# Nanobody mutations against a Veillonella beta-sandwich protein

A tyrosine on a beta strand marked the site on the target, an LtfC/p132/Gp6 beta-sandwich domain-containing protein from Veillonella. It shared the surface with a phenylalanine, an isoleucine and a lysine, and its strand led into an acidic loop. The binder was a nanobody (VHH), and each variant was made from the incumbent, the best design up to that point. All structures and changes in binding came from prediction, not experiment.

Target sequence: MKEYDFNLHIGQDYGLTYVIEGGGPYDGCTAIMKIRRKPDTVAILTVDGVIEGNRITFRINGNDTVNKVDAKDVHQYDAFIYNDEHSIKLGFGEVNIIQDIARH

Starting nanobody: QVQLVESGGGLVQAGGSLRLSCAASGSISRNNVMGWYRQAPGKQRELVATIFDGGGTRYADSVKGRFTISRDNAKNTVYLQMNSLKPEDTAVYYCRHLPLGDTLSIAYWGQGTQVTVSS

Predicted starting complex, target first:
Amino acid sequence: MKEYDFNLHIGQDYGLTYVIEGGGPYDGCTAIMKIRRKPDTVAILTVDGVIEGNRITFRINGNDTVNKVDAKDVHQYDAFIYNDEHSIKLGFGEVNIIQDIARH
Amino acid sequence: QVQLVESGGGLVQAGGSLRLSCAASGSISRNNVMGWYRQAPGKQRELVATIFDGGGTRYADSVKGRFTISRDNAKNTVYLQMNSLKPEDTAVYYCRHLPLGDTLSIAYWGQGTQVTVSS
């Protein structure tokens, strides 16, 4: 689908929306985003997508990132839409992990 | 190709427990969703539980708190621990494996194992 890299600030929420032209209806489908520290490793975060018509939104909860991501590693993600029988990749890319200095 | 073999079904009294196993073999990608579905006579197949290769799980509302899905990636096996069984849980239980790849992927299904819960 689409390669898109984004910045992820540890502890802060982030949102990513896919708009699918010519697709649908997606009734009965599940949308999922998986984030990994390295290629070919198990995902450290799994994010549910919300499907609204032809729009699929993933919201990464900042609290879920604390103690799971590391700014010293290149992180990667991919996102899928699937049902009982089929899956299709929506997108993929790198996740740049940013540790903000002012932690409270 | 992926082959799925379910086991662990049987007859059990209401309130009892069973543990289902589903062993996957063949060309198994690391990125996948495995799960259990069930179908009672005259009804549509319904999702029971799913689990991702990283361990995230989801459950149908009707089984939450009673069933637990788990997996052993080294053995390519998924388990369904079924506690507090009710007659309404009677069905053929099917294992499903869905690869999450770069192209269109199709699901693989087991042959099913019968679970019967008597009152």

Residues are numbered sequentially along each chain, not by an antibody scheme. In the starting model, binder Val33, Phe52 and Leu98 gathered around that tyrosine, target Tyr82, while binder Asn31 and Asp53 engaged target Lys34. The CDR3 backbone formed hydrogen bonds with target Glu85 and Ser87, and framework residues met target Asp84 and Glu85.

## Leu100 to Trp and Thr103 to His

Both mutations fell in CDR3, where Leu100 rested against target Phe80 and Thr103 grazed target Ser87. The modelled interaction became much weaker, and the starting design remained the incumbent. No reliable pose emerged. Tryptophan may have been too bulky beside Phe80, but its effect could not be separated from the histidine's.

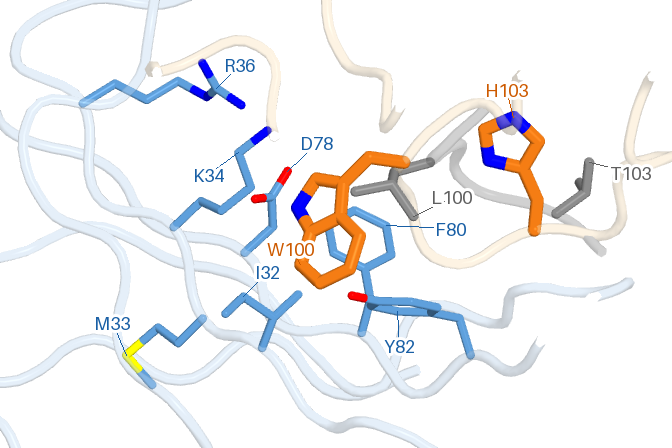
Leu100 to Trp and Thr103 to His laid onto the incumbent's pose, with old side chains gray, new ones orange and target residues, including Phe80 and Tyr82, blue. Throughout, dashed lines are the polar contacts of just the one model drawn; the description keeps to bonds found in a majority of the models.

## Phe52 to Gln and Leu100 to Ile

Phe52 in CDR2 lay against target Ile32, Thr46 and Tyr82, and Leu100 in CDR3 against target Phe80. Replacing both greatly weakened the predicted interaction, and the variant was dropped. It could not be placed with confidence. Polar glutamine may have suited the largely nonpolar patch poorly, or isoleucine may have branched too near the backbone.

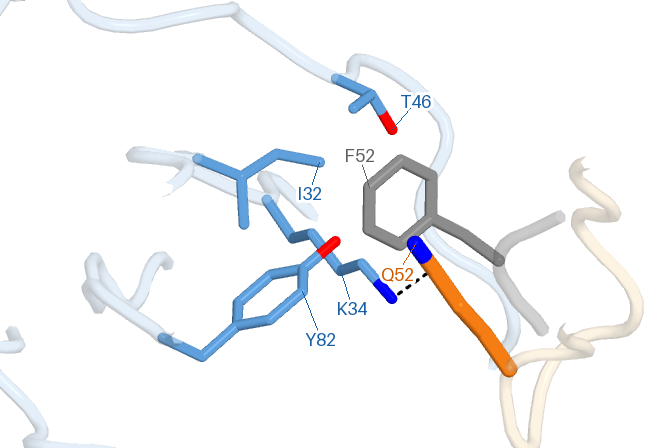
Phe52 to Gln beside target Ile32, Lys34, Thr46 and Tyr82.

## Phe52 to Leu

This mutation removed the CDR2 ring that touched target Ile32, Thr46 and Tyr82. The modelled interaction grew stronger, and the variant became the incumbent. Leu52 sat against target Ile32 and Lys34, while binder Leu100 now reached Tyr82. A smaller side chain that was still hydrophobic probably kept Ile32 covered while letting CDR3 settle against the tyrosine.

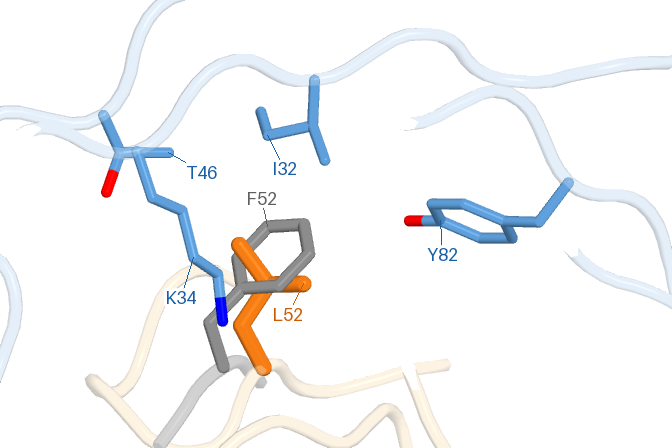
Phe52 to Leu beside target Ile32, Lys34, Thr46 and Tyr82.

## Leu52 to Ile, Leu100 to Ile and Asp102 to Glu

Leu52 in CDR2 contacted target Ile32 and Lys34. In CDR3, Leu100 touched target Phe80 and Tyr82, and Asp102 formed a salt bridge with target Lys89. The result was a far weaker predicted interaction, so the incumbent stayed. No dependable structure was available, but all three mutations preserved chemical character, which suggested that branching or reach mattered at one or more of these positions.

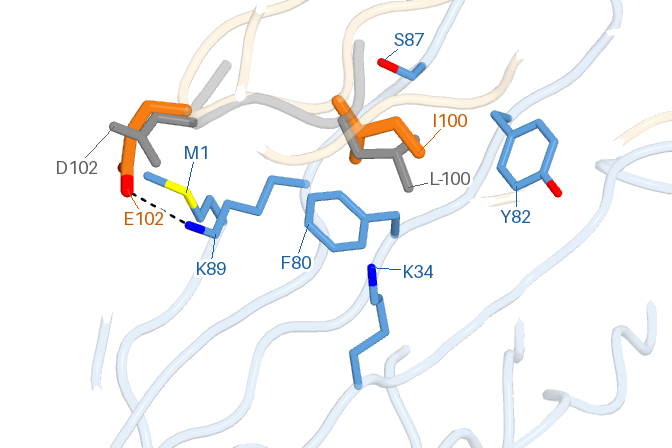
Leu100 to Ile and Asp102 to Glu near target Met1, Phe80, Tyr82 and Lys89.

## Arg96 to Leu, Gly101 to Tyr and Ala107 to Lys

Within CDR3, Arg96 hydrogen-bonded to the backbone of target Asn83 and Asp84, and Gly101 skimmed target Phe80, Ser87 and Lys89. Ala107 lay against target Glu85, their backbones joined by a hydrogen bond. The computed interaction weakened sharply, and none of the mutations was kept. The pose was uncertain, leaving both the loss of arginine's bonds and crowding at two formerly small residues as possible causes.

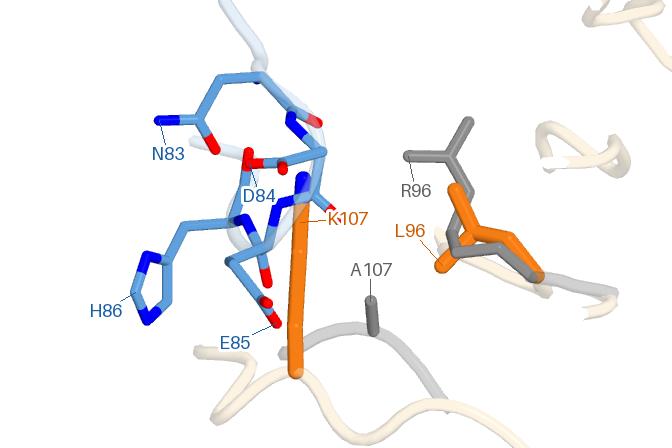
Ala107 to Lys and Arg96 to Leu laid onto the incumbent's pose, with target Asn83, Asp84, Glu85 and His86.

## Gly101 to Trp and Ser105 to Thr

Gly101 in CDR3 only brushed target Phe80, Ser87 and Lys89, while nearby Ser105 paired backbone to backbone with Ser87. This variant was set aside with a much weaker modelled interaction. It had no trustworthy placement. Either a large ring in place of flexible glycine or an extra branch beside the paired backbone could have disturbed the loop.

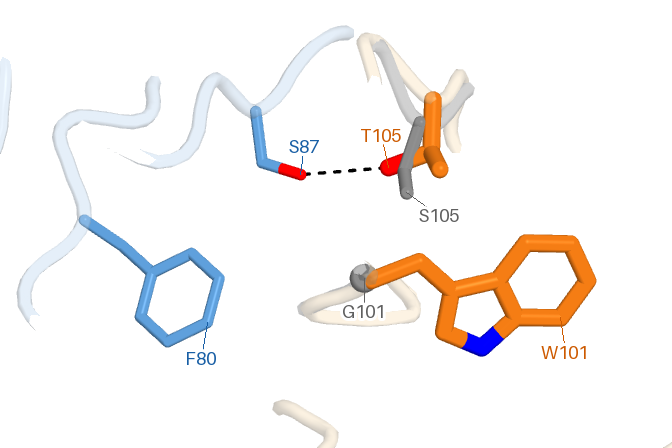
Ser105 to Thr and Gly101 to Trp near target Phe80 and Ser87.

## Asn31 to Ile

Asn31 in CDR1 made a hydrogen bond to target Lys34. With isoleucine there, the predicted interaction was far weaker, and the incumbent held. New contacts could not be assigned reliably. An amide oxygen can accept a hydrogen bond from lysine and a hydrocarbon cannot, so the mutation probably deprived Lys34 of a useful partner.

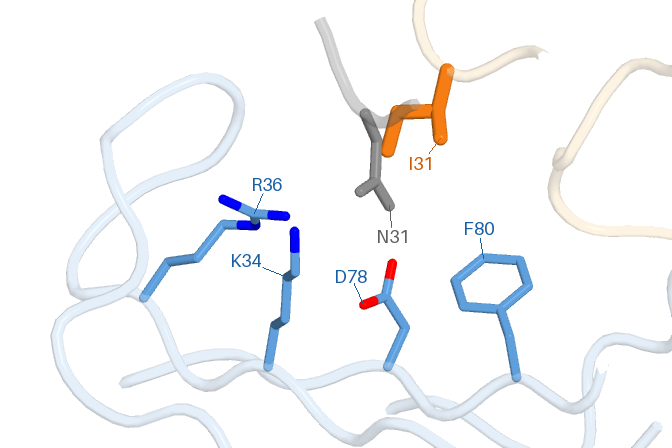
Asn31 to Ile with target Lys34, Arg36, Asp78 and Phe80.

## Leu100 to Tyr and Gly101 to Val

Of these CDR3 neighbours, Leu100 leaned on target Phe80 and Tyr82, and Gly101 made glancing contact with target Phe80, Ser87 and Lys89. The modelled interaction lost much of its strength, and both mutations were discarded. No convincing pose was found. Tyrosine may have fitted the leucine's space poorly, or valine may have restricted the bend of the loop.

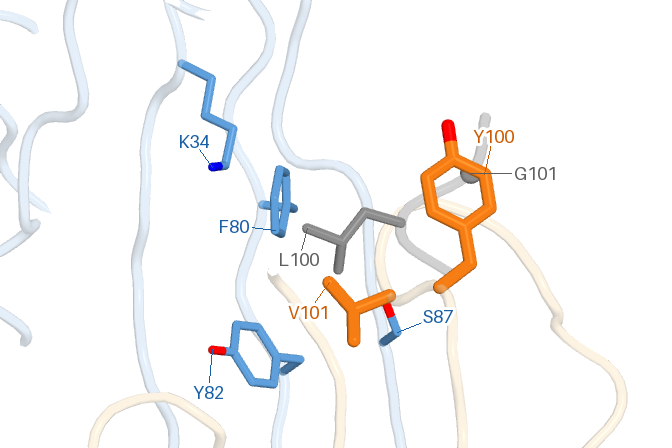
Leu100 to Tyr and Gly101 to Val with target Lys34, Phe80, Tyr82 and Ser87.

## Arg30 to Tyr, Arg96 to Met and Leu104 to Tyr

Arg30 in CDR1 touched target Asp40 and Thr41 and hydrogen-bonded to the Asp40 backbone. In CDR3, Arg96 bonded to the backbone of target Asn83 and Asp84, and Leu104 rested on target His86. The strength of the predicted interaction was essentially unchanged, so the incumbent stayed.

Tyr30 lay along target Asp40, Thr41 and Val42 and bonded to the Val42 backbone. Tyr104 touched target His86 and Ile88 and hydrogen-bonded to the histidine, and the backbone of binder Gly101 gained a bond to target Lys89. However, Met96 found no lasting contact, and framework Arg45 and Trp109 lost their hold on target Glu85. Losses at the acidic loop plausibly cancelled the gains.

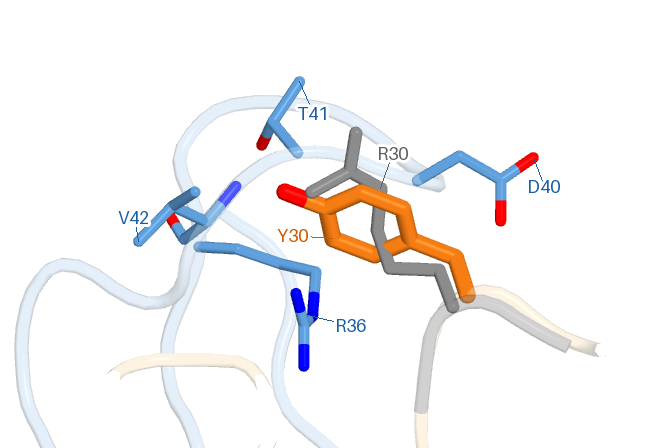
Arg30 to Tyr beside target Arg36, Asp40, Thr41 and Val42.

## Ser105 to Leu

The backbone of Ser105 in CDR3 was hydrogen-bonded to that of target Ser87. Leucine made the modelled interaction much weaker and was not carried forward. The binder's position was left unresolved. Although leucine has the same backbone groups, its larger side chain may have kept the two chains from lining up.

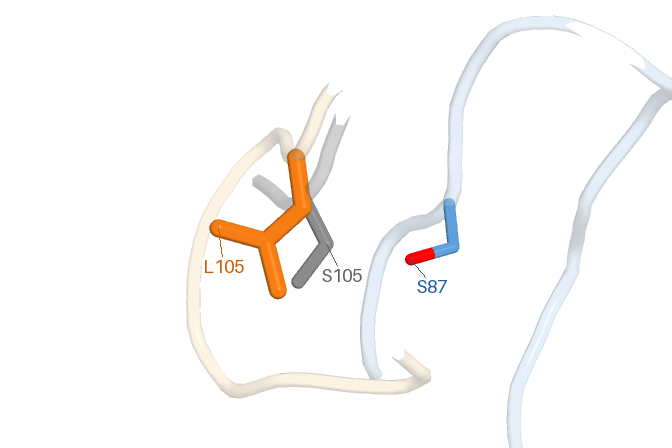
Ser105 to Leu beside target Ser87.

## Asn31 to Ile and Ile106 to Asp

Asn31 supplied CDR1's hydrogen bond to target Lys34, and Ile106 in CDR3 lightly touched target Glu85 and His86. Together the mutations weakened the computed interaction, and the incumbent was retained.

Ile31 lay against Lys34 without the hydrogen bond, while Asp106 bonded to His86. Binder Arg58 traded its salt bridge with target Asp48 for a hydrogen bond to target Thr30, and binder Arg30 approached the like charge of target Arg36. Binder Tyr37 gained a bond to target Asp84, but binder Trp109 and Leu52 parted from Asp84 and Lys34 respectively. The setback was smaller than with Ile31 alone, suggesting that Asp106 partly compensated.

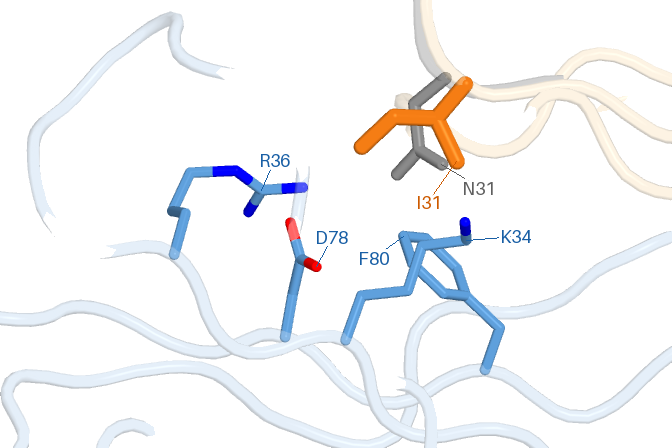
Asn31 to Ile near target Lys34, Arg36, Asp78 and Phe80.

## Pro99 to Leu

Pro99 in CDR3 hydrogen-bonded through its backbone to target Ser87. A far weaker predicted interaction followed the mutation, so proline stayed. The variant gave no credible pose. Proline's ring restricts the backbone, and it may have held the flanking Leu98 and Leu100 against the target's aromatic residues.

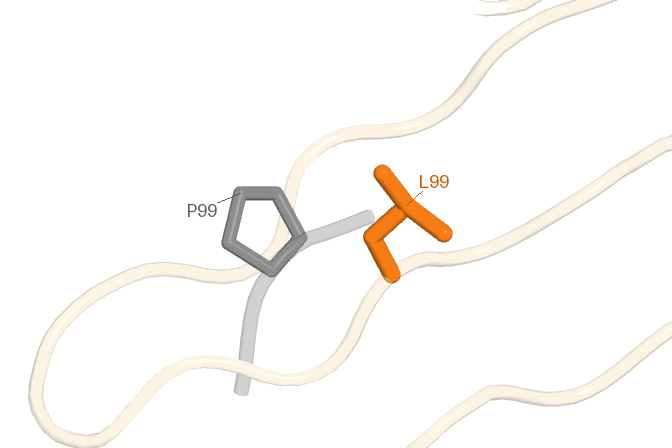
Pro99 to Leu, with no target residue near enough to be drawn.

## Val33 to Leu

Val33 in CDR1 sat against target Tyr82. Lengthening it weakened the modelled interaction, and valine was kept. Leu33 still touched Tyr82, and binder Tyr37 gained a hydrogen bond to target Asp84. Elsewhere in the binder, Leu100 lost Tyr82, Leu52 lost target Lys34, and Arg96 lost its bond to the backbone of target Asn83. The added bulk probably nudged these residues away from their partners.

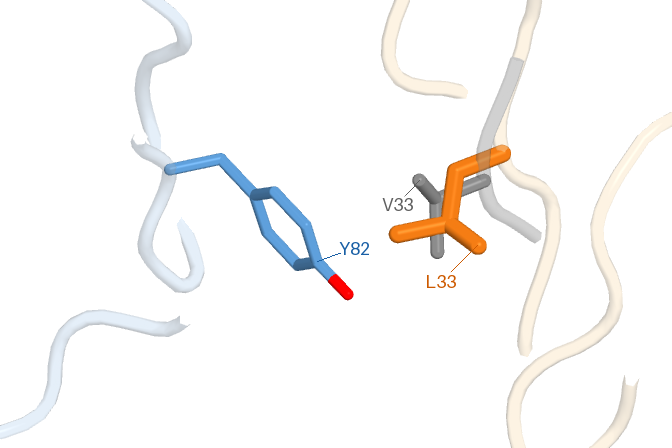
Val33 to Leu beside target Tyr82.

## Asn31 to Gln, Leu52 to Phe and Leu100 to Glu

These mutations spanned all three CDRs: Asn31 bonded to target Lys34, Leu52 touched target Ile32 and Lys34, and Leu100 touched target Phe80 and Tyr82. The predicted interaction came out much weaker, leaving the incumbent in place. Its geometry was too uncertain to read. Restoring Phe52 undid an earlier gain, but a longer amide or a charge against the aromatic rings could also have contributed.

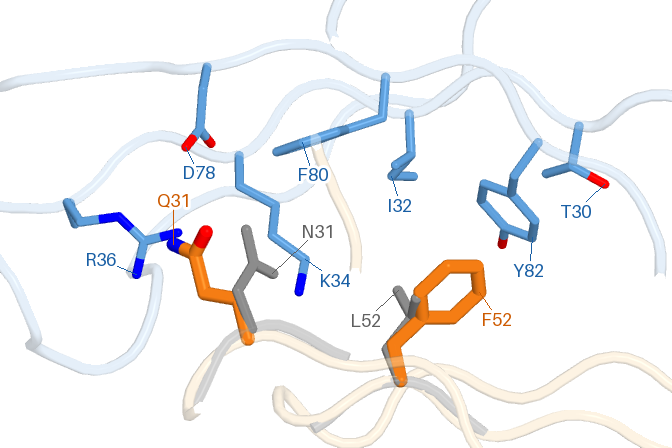
Leu52 to Phe and Asn31 to Gln laid onto the incumbent's pose, near target Ile32, Lys34, Phe80 and Tyr82.

## Arg58 to Lys, Gly101 to Arg and Leu104 to Ala

Arg58 in CDR2 formed a salt bridge with target Asp48. In CDR3, Gly101 grazed target Phe80, Ser87 and Lys89, and Leu104 lay on target His86. The modelled interaction strengthened, and all three mutations passed into the new incumbent.

Lys58 kept the salt bridge, and binder Asp102 gained contact with target Met1. Arg101 only brushed Phe80 and Lys89, as Ala104 did target Ser87 and Ile88. These contacts did not clearly explain the gain, and no single mutation could be credited. Glycine was evidently not essential at position 101.

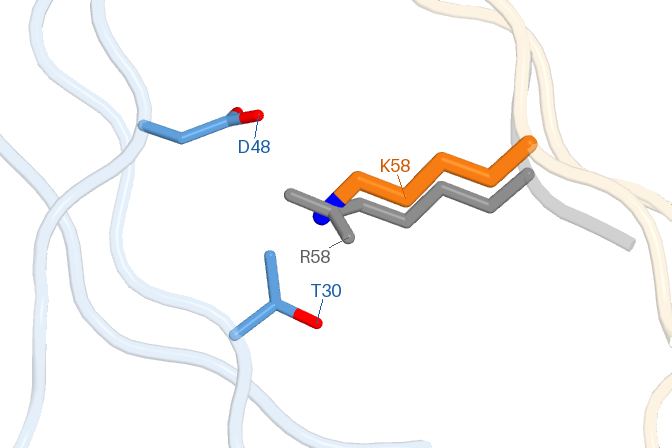
Arg58 to Lys with target Thr30 and Asp48.

## Gly54 to Asp and Ile106 to Lys

Gly54 in CDR2 scarcely reached target Val42, and Ile106 in CDR3 now rested on target His86. The pair gave a stronger predicted interaction and was carried forward. Asp54 formed a hydrogen bond to target Thr46, Lys106 kept the contact with His86, and binder Leu52 no longer touched target Lys34. The new bond may have helped, as may a positive charge near the acidic loop, but neither mutation was tried alone.

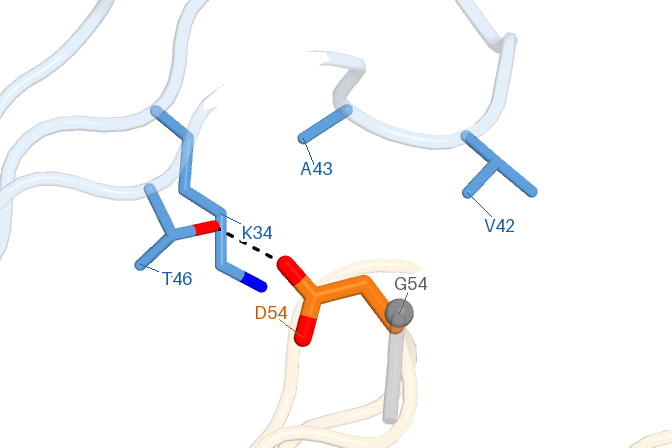
Gly54 to Asp with target Lys34, Val42, Ala43 and Thr46.

## Leu52, Asp54, Lys58, Arg101, Ala104 and Lys106 together

The best design overall combined Phe52 to Leu, Gly54 to Asp, Arg58 to Lys, Gly101 to Arg, Leu104 to Ala and Ile106 to Lys. Its modelled interaction was far stronger than the starting design's, although its interface was predicted with only moderate confidence.

Final nanobody: QVQLVESGGGLVQAGGSLRLSCAASGSISRNNVMGWYRQAPGKQRELVATILDDGGTKYADSVKGRFTISRDNAKNTVYLQMNSLKPEDTAVYYCRHLPLRDTASKAYWGQGTQVTVSS

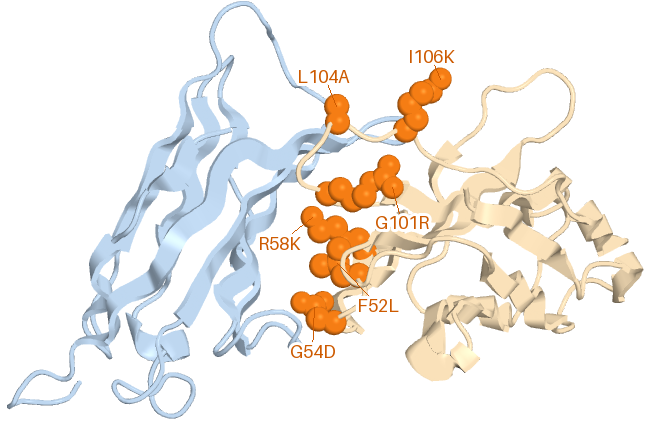
The whole final complex, with the target pale blue, the binder pale orange and side chains that differ from the start as orange spheres.

## What this target wants from a binder

The predictions favored modestly sized aliphatic side chains over target Ile32, Phe80 and Tyr82, supplied by binder Val33, Leu52, Leu98 and Leu100. Single mutations supported valine over leucine at 33 and leucine over phenylalanine at 52. Every variant that replaced Leu100 was predicted to bind much more weakly, though each carried other mutations.

Around this patch, the favored design offered polar partners: Asn31 and Asp53 for target Lys34, Asp54 for target Thr46, Lys58 for target Asp48 and Asp102 for target Lys89. Binder Arg45, Arg96 and Trp109 held the acidic loop, while the backbone of Pro99, Ser105 and Ala107 fastened CDR3 to target Ser87 and Glu85. Binder positions 101, 104 and 106 accepted some change.

The clearest things to avoid, according to the predictions, were trading Asn31's hydrogen bond for a hydrophobic contact, enlarging Val33 or Ser105, and giving up the proline at 99.